The binder covered a surface of a putative endonuclease from Hymenobacteraceae where a tyrosine-rich strand lies beside the short helices and loops of the acidic C-terminal region. The starting design, a 94-residue minibinder, met this surface mainly through its third helix, with further contacts from its first and fourth. All structures and outcomes described here were computed, and none was measured in an experiment.

Target sequence: MQTQDAHYYVYIFGDKPREDVEIGIAGNLQQHVLQHKSPQTSQVAPLQKAKLVYYEHYAASEEAQTREQQIKGGGMDSAYNLIESMNPNWLDLSDTLED

Starting binder sequence: QRRRYRAGGSAAELRRDLAEQLAGLGVRDREEIADIIVAAMAEVRANPEPPPEELSAESLVARFLMLYMNELRRGRASPANMRRKMRRLLLRAQ

Co-folded model of the target and the binder:
Amino acid sequence: MQTQDAHYYVYIFGDKPREDVEIGIAGNLQQHVLQHKSPQTSQVAPLQKAKLVYYEHYAASEEAQTREQQIKGGGMDSAYNLIESMNPNWLDLSDTLED
Amino acid sequence: QRRRYRAGGSAAELRRDLAEQLAGLGVRDREEIADIIVAAMAEVRANPEPPPEELSAESLVARFLMLYMNELRRGRASPANMRRKMRRLLLRAQ
């Protein structure tokens, strides 16, 4: 019986501190990071939100959806504070993703 | 103005820098977390490949907290598991 293996990520992509961010959900965050850094995306928009600056990992899609709505509903300042609570300098954390 | 940890720096110096970063973020279990990170770094230092240049205390804390909070949410944040995950991250960054 396979349990606890579902992967839903609420992510925040950004660049410079307190600039525009993209908040969303991915089932495969490693693949989603590659899309943000792919030649198709990165060559067209190399200055856009290429850094994974924050994420939360959930086993259930409903939890991730609720959390995403909560983060988006709090506005940009709330999202900035959330990022900075763990990652005050907005470092790219994509290397923390396994596989 | 030295915020970088280099492969040749002392474990005590790293531990102090980590404690400072964790205190600035209001993290409660600062000593335990610092010990986990220092232990993982000691294993990486024994590796003949040098670690990446971005191994400042600030960088280590951000990466550890992201791993830790997500493993904690999954009920998997034991000190042994976090040490192993941090070590693997540090070795992959080579």

Each design was made from the best one so far, called the parent, and was compared with it. At the outset the parent was the starting binder.

Lys85Glu, in the binder's fourth helix, lowered predicted affinity. The lysine had formed a salt bridge with target Glu98, and the glutamate put a negative charge beside that same residue. Binder Glu71 also ended up near the target glutamate, while binder Asn70 lost its packing against target Glu56 and His57. Trading attraction for repulsion probably contributed to the decline.

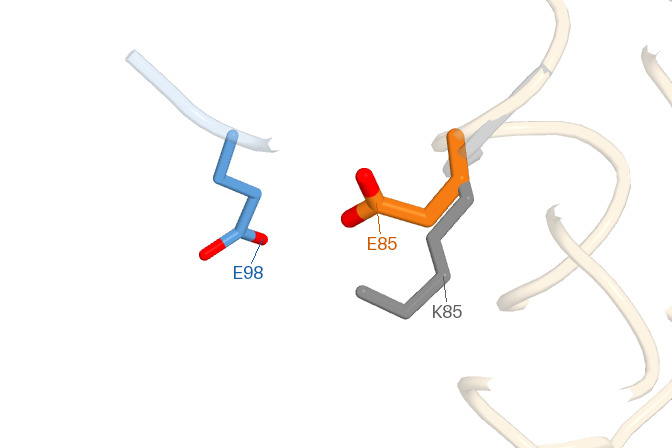
Lys85Glu beside target Glu98, with the old side chain in gray, the new one in orange and the target in blue. Here and below, any dashes link polar atoms that lie close in one sampled model; only those that persist from model to model count as bonds in the text.

Met69Arg, in the third helix, was predicted to impair binding. Like the methionine, the arginine lay against target Met86, and it added a hydrogen bond to target Tyr54 and a salt bridge with Glu56. Its neighbours rearranged, however: binder Arg73 gained a hydrogen bond to the backbone of target His57, binder Asn70 lost its bond to the backbone of target Tyr55, and both came away from target Glu56. The new polar contacts apparently did not repay what they displaced.

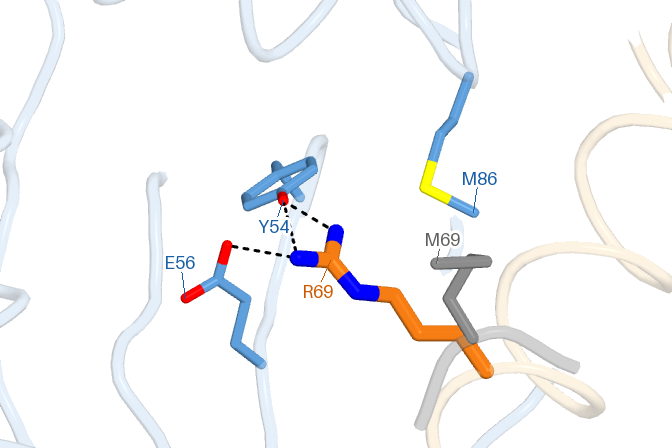
Met69Arg with target Tyr54, Glu56 and Met86.

With Met66Phe, predicted affinity fell sharply. This third-helix methionine had nestled against target Tyr54, Tyr55 and Leu93. Phenylalanine kept those partners, reached target Met86 and Thr96, and made a backbone hydrogen bond to Tyr55. Yet binder Asn70 lost both its hydrogen bond and its packing with target Tyr55, suggesting that the rigid ring was accommodated at the expense of the next helical turn.

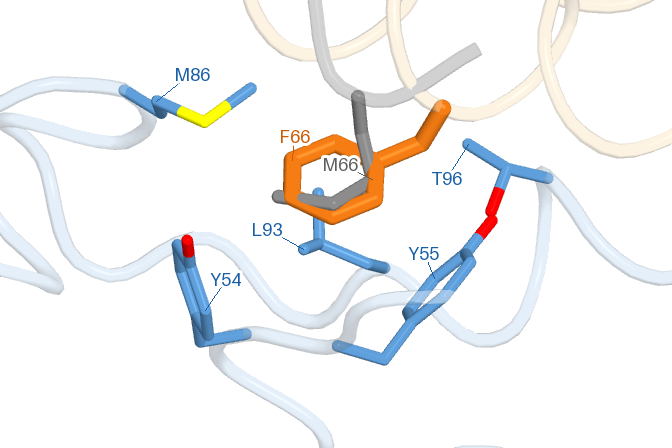
Met66Phe among target Tyr54, Tyr55, Met86, Leu93 and Thr96.

Arg73Ala, farther along the third helix, reduced predicted affinity. Arginine had stretched across target Glu56 and Tyr58, whereas alanine touched only His57. Binder Arg74 picked up a hydrogen bond to target Tyr9, but binder Asn70 lost its bond to the target Tyr55 backbone and some of its packing. The long side chain may have helped hold the helix along the strand.

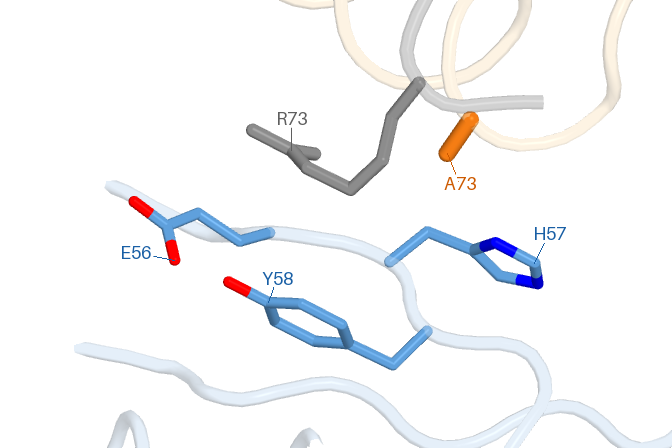
Arg73Ala with target Glu56, His57 and Tyr58.

Glu58Asn left predicted affinity about where it was. The glutamate, early in the third helix, had rested on target Asn89 and hydrogen-bonded to it, while the shorter asparagine only grazed target Asn89 and Leu91. That hydrogen bond seemed to be worth little, as often happens when water can satisfy the same groups. The parent was retained.

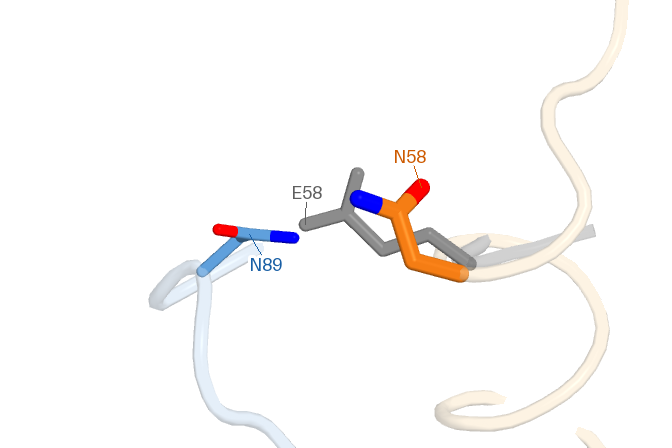
Glu58Asn beside target Asn89.

Predicted affinity fell with Leu67Phe in the third helix. Both side chains lay against target Thr96, so the larger ring found no new partner. Elsewhere, binder Glu58 lost its contacts with target Asn89, but a similar loss had been tolerated in Glu58Asn. The contacts did not clearly explain this result.

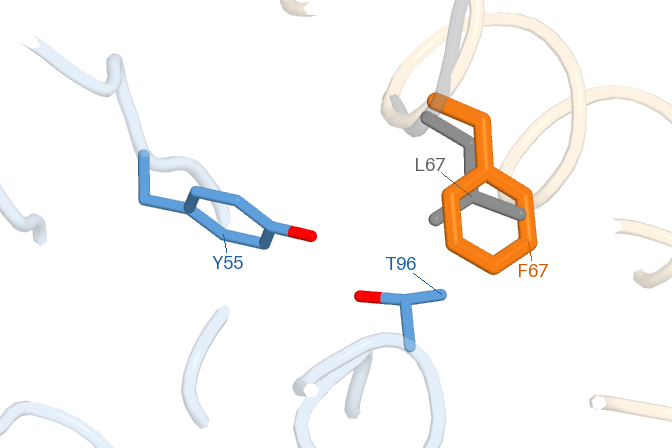
Leu67Phe with target Tyr55 and Thr96.

Leu65Glu was predicted to impair binding severely. The leucine had made a hydrophobic contact from the third helix to target Met86, and with glutamate there the binder could not be placed reliably on the target. A likely reason was the cost of stripping water from a carboxylate to set it against a nonpolar side chain.

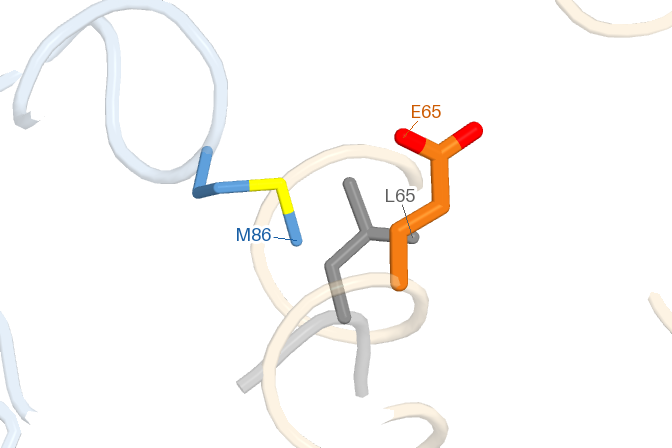
Leu65Glu beside target Met86.

Glu71Asp made no appreciable difference to predicted binding. Neither acid at this third-helix position kept up a contact with the target. A salt bridge appeared between binder Arg88 and target Asp99, but it brought no evident net benefit, and the substitution was not carried forward.

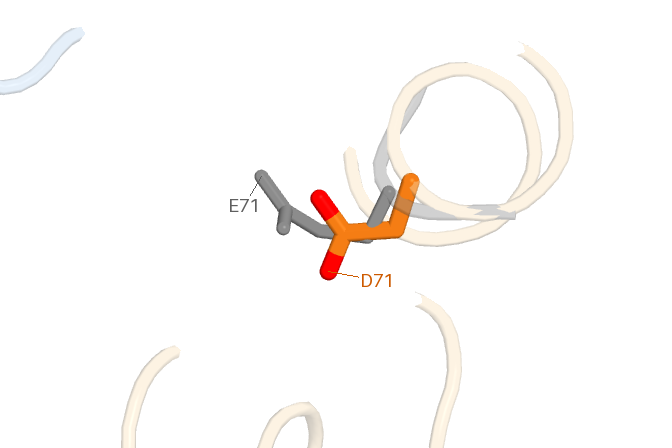
Glu71Asp, with no target residue near enough to be drawn.

Asn70Met caused a large drop in predicted affinity. From the third helix, the asparagine had hydrogen-bonded to the backbone of target Tyr55 and His57 while lying against both residues and Glu56. The methionine design had no dependable binding arrangement. An amide can both donate and accept hydrogen bonds along a strand's edge, a role that methionine presumably could not fill.

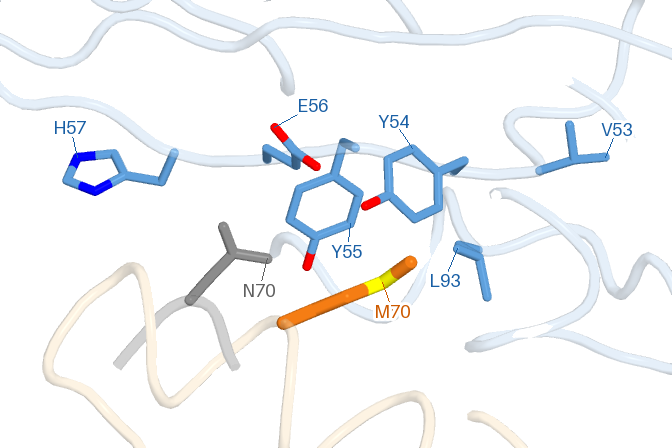
Asn70Met with target Val53, Tyr54, Tyr55, Glu56, His57 and Leu93.

Predicted affinity also fell steeply with Asn70Phe. The binder's position became uncertain, so no new contacts could be assigned. Phenylalanine offered ample surface but no side-chain group to replace the hydrogen bonds to the target strand, and its bulk may have added to the problem.

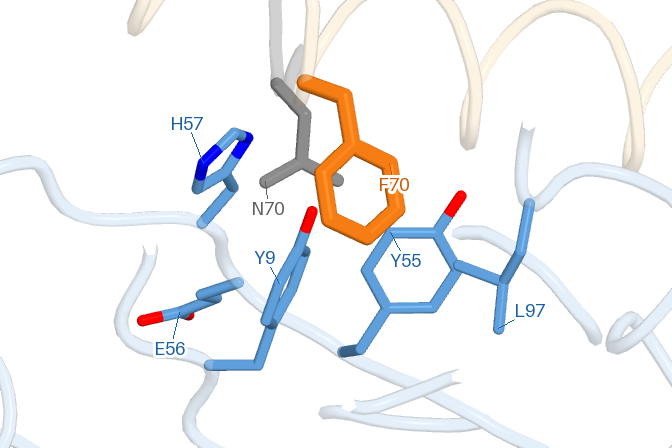
Asn70Phe laid onto the parent's pose, with target Tyr9, Tyr55, Glu56, His57 and Leu97.

Arg73Asn was predicted to weaken binding. The asparagine gave up the arginine's packing against target Glu56 and Tyr58 and merely brushed His57. Binder Met69 gained contact with target Glu56, but binder Asn70 suffered the same losses as in Arg73Ala. A short polar residue and a short nonpolar one had thus behaved alike, hinting that reach mattered here.

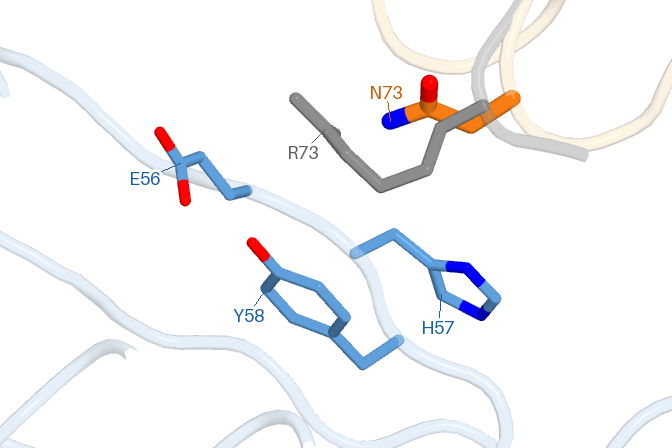
Arg73Asn with target Glu56, His57 and Tyr58.

Asn70His lowered predicted affinity greatly. Histidine settled against target Tyr9 and His57 without reproducing the hydrogen bonds to the strand's backbone. Together with the methionine and phenylalanine designs, this suggested that polarity alone was insufficient and that the site depended on the size and geometry of the asparagine amide.

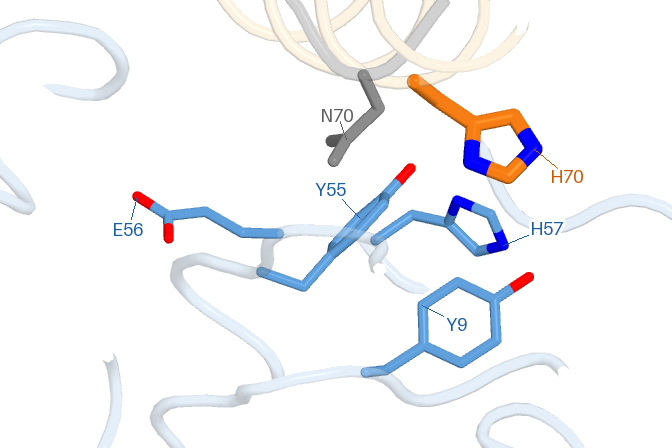
Asn70His with target Tyr9, Tyr55, Glu56 and His57.

With Ser59Val, predicted affinity was essentially unchanged. Serine, early in the third helix, had only skimmed target Leu91, and valine made fuller contact with it. This added hydrophobic packing was apparently too modest to matter, and the parent kept its serine.

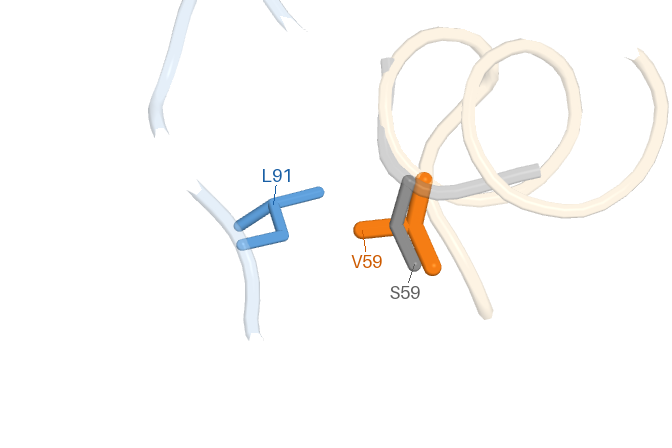
Ser59Val beside target Leu91.

Lys85Asp was predicted to impair binding. The salt bridge to target Glu98 disappeared, the aspartate found no lasting partner, and binder Glu58 no longer rested on target Asn89. Unlike the glutamate tried earlier, the aspartate showed no close approach between like charges. Losing the lysine's attraction to this acidic region was therefore a plausible cause common to both designs.

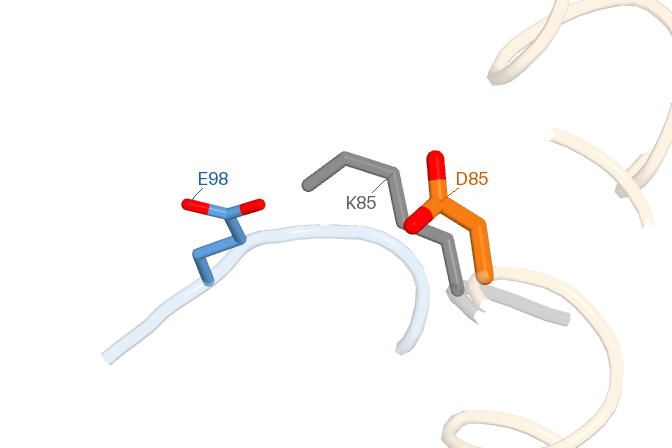
Lys85Asp with target Glu98.

Arg73Phe sent predicted affinity far below that of the parent. Where arginine had lain along target Glu56 and Tyr58, the phenylalanine design gave no trustworthy placement to inspect. A large side chain alone seemed unable to stand in for a flexible, positively charged one.

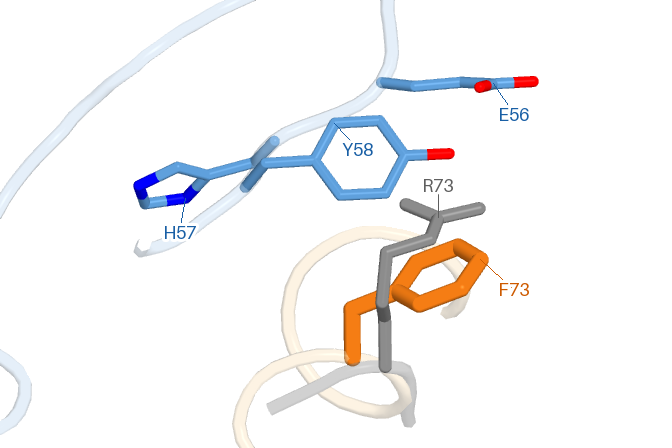
Arg73Phe laid onto the parent's pose, with target Glu56, His57 and Tyr58.

Arg73Trp was likewise predicted to impair binding heavily. The binder adopted a different pose, in which tryptophan lay against target His7, Tyr9 and His57 and hydrogen-bonded to Tyr9 and His57. These contacts replaced the arginine's packing against target Glu56 and Tyr58. The ring appeared to find its partners only in an arrangement that suited the whole interface less well.

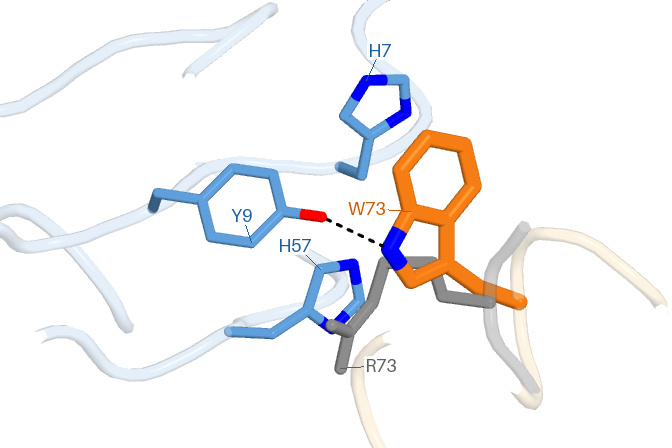
Arg73Trp with target His7, Tyr9 and His57, the old binder laid onto the new pose.

Ala93Arg, in the binder's C-terminal loop, raised predicted affinity. Alanine had made no persistent contact, whereas arginine reached target Asp95 and formed a salt bridge. The gain probably came from adding a complementary charge at a previously unused position without sacrificing other contacts. This design became the parent.

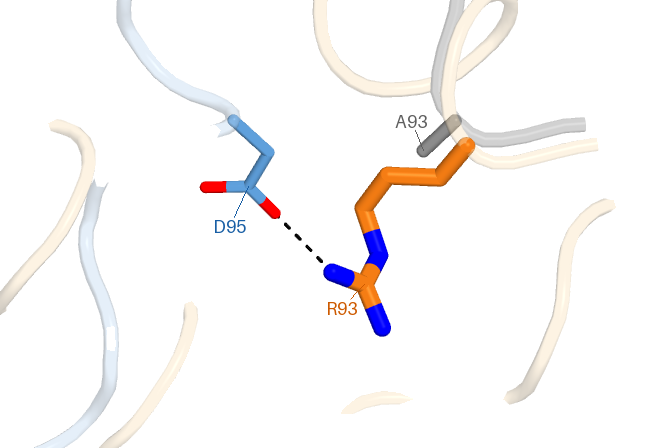
Ala93Arg beside target Asp95.

Arg63Val, made on that new parent, was predicted to improve binding. The third-helix arginine had hydrogen-bonded to the backbone of target Asp92, lain against Asp95 and Thr96, and formed a salt bridge with Asp95. With valine the binder shifted, and the backbone at position 63 hydrogen-bonded to the backbone of target Met86. Binder Leu55 came to rest on target Asn89 and Leu91, and binder Ser59 gained a hydrogen bond to target Asn89. In exchange, binder Leu25 left target Pro88 and binder Glu58 left target Asn89.

Because a bond between backbones does not use the valine side chain, the benefit more likely arose from the reseating of the binder as a whole. The substitution was carried forward alongside Ala93Arg.

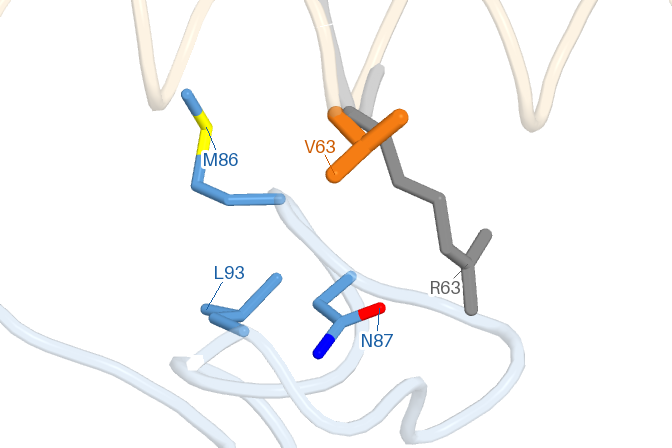
Arg63Val with target Met86, Asn87 and Leu93, the old binder laid onto the new pose.

Predicted affinity held roughly level with Met66Gln. In the shifted parent, methionine contacted target Tyr54, Tyr55, Met86 and Leu93. Glutamine preserved most of this packing and exchanged the Tyr55 contact for a hydrogen bond to that residue's backbone. Set against Met66Phe, this suggested that a flexible, unbranched shape mattered more than strict hydrophobicity, although the two designs had different parents. Methionine was retained.

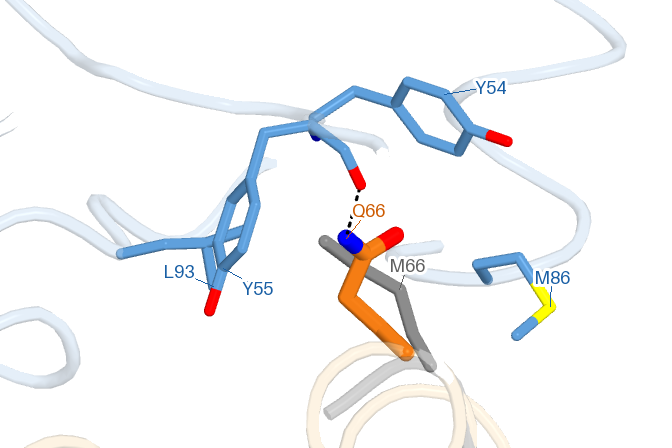
Met66Gln among target Tyr54, Tyr55, Met86 and Leu93.

The best design overall was Arg63Val/Ala93Arg. Its interface was modelled with confidence, and it was predicted to bind far better than the starting binder.

Final binder sequence: QRRRYRAGGSAAELRRDLAEQLAGLGVRDREEIADIIVAAMAEVRANPEPPPEELSAESLVAVFLMLYMNELRRGRASPANMRRKMRRLLLRRQ

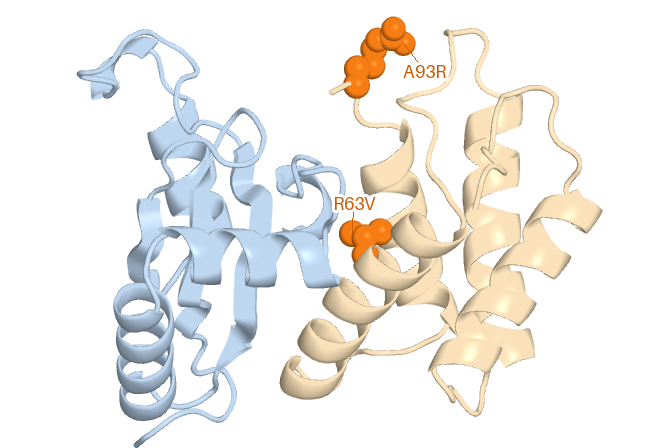
The whole final complex, with the target in pale blue, the binder in pale orange and the Arg63Val/Ala93Arg side chains as orange spheres.

Taken together, the predictions favored a helix held along the target's Tyr54 to Tyr58 strand. On the binder, this called for asparagine at 70 to hydrogen-bond with the strand's backbone, a long arginine at 73, and a flexible methionine or glutamine at 66. Leucine at 65 and 67 and methionine at 69 were each preferred to the one alternative tried. Valine was favored over arginine at 63, with a shifted seating against target Met86, Asn89 and Leu91.

Facing the target's acidic tail, the predictions favored positive charge, including lysine at binder position 85 and arginine at 93. In the final complex Arg93 no longer held a steady contact, and the salt bridges to target Asp92, Asp95, Glu98 and Asp99 came from binder Arg74, Arg76, Lys85, Arg88 and Arg92. The predictions argued against acids at binder positions 65 and 85, aromatic rings at 66, 67, 70 and 73, short side chains at 73, and new contacts bought at the cost of Asn70's hydrogen bonds to the target strand.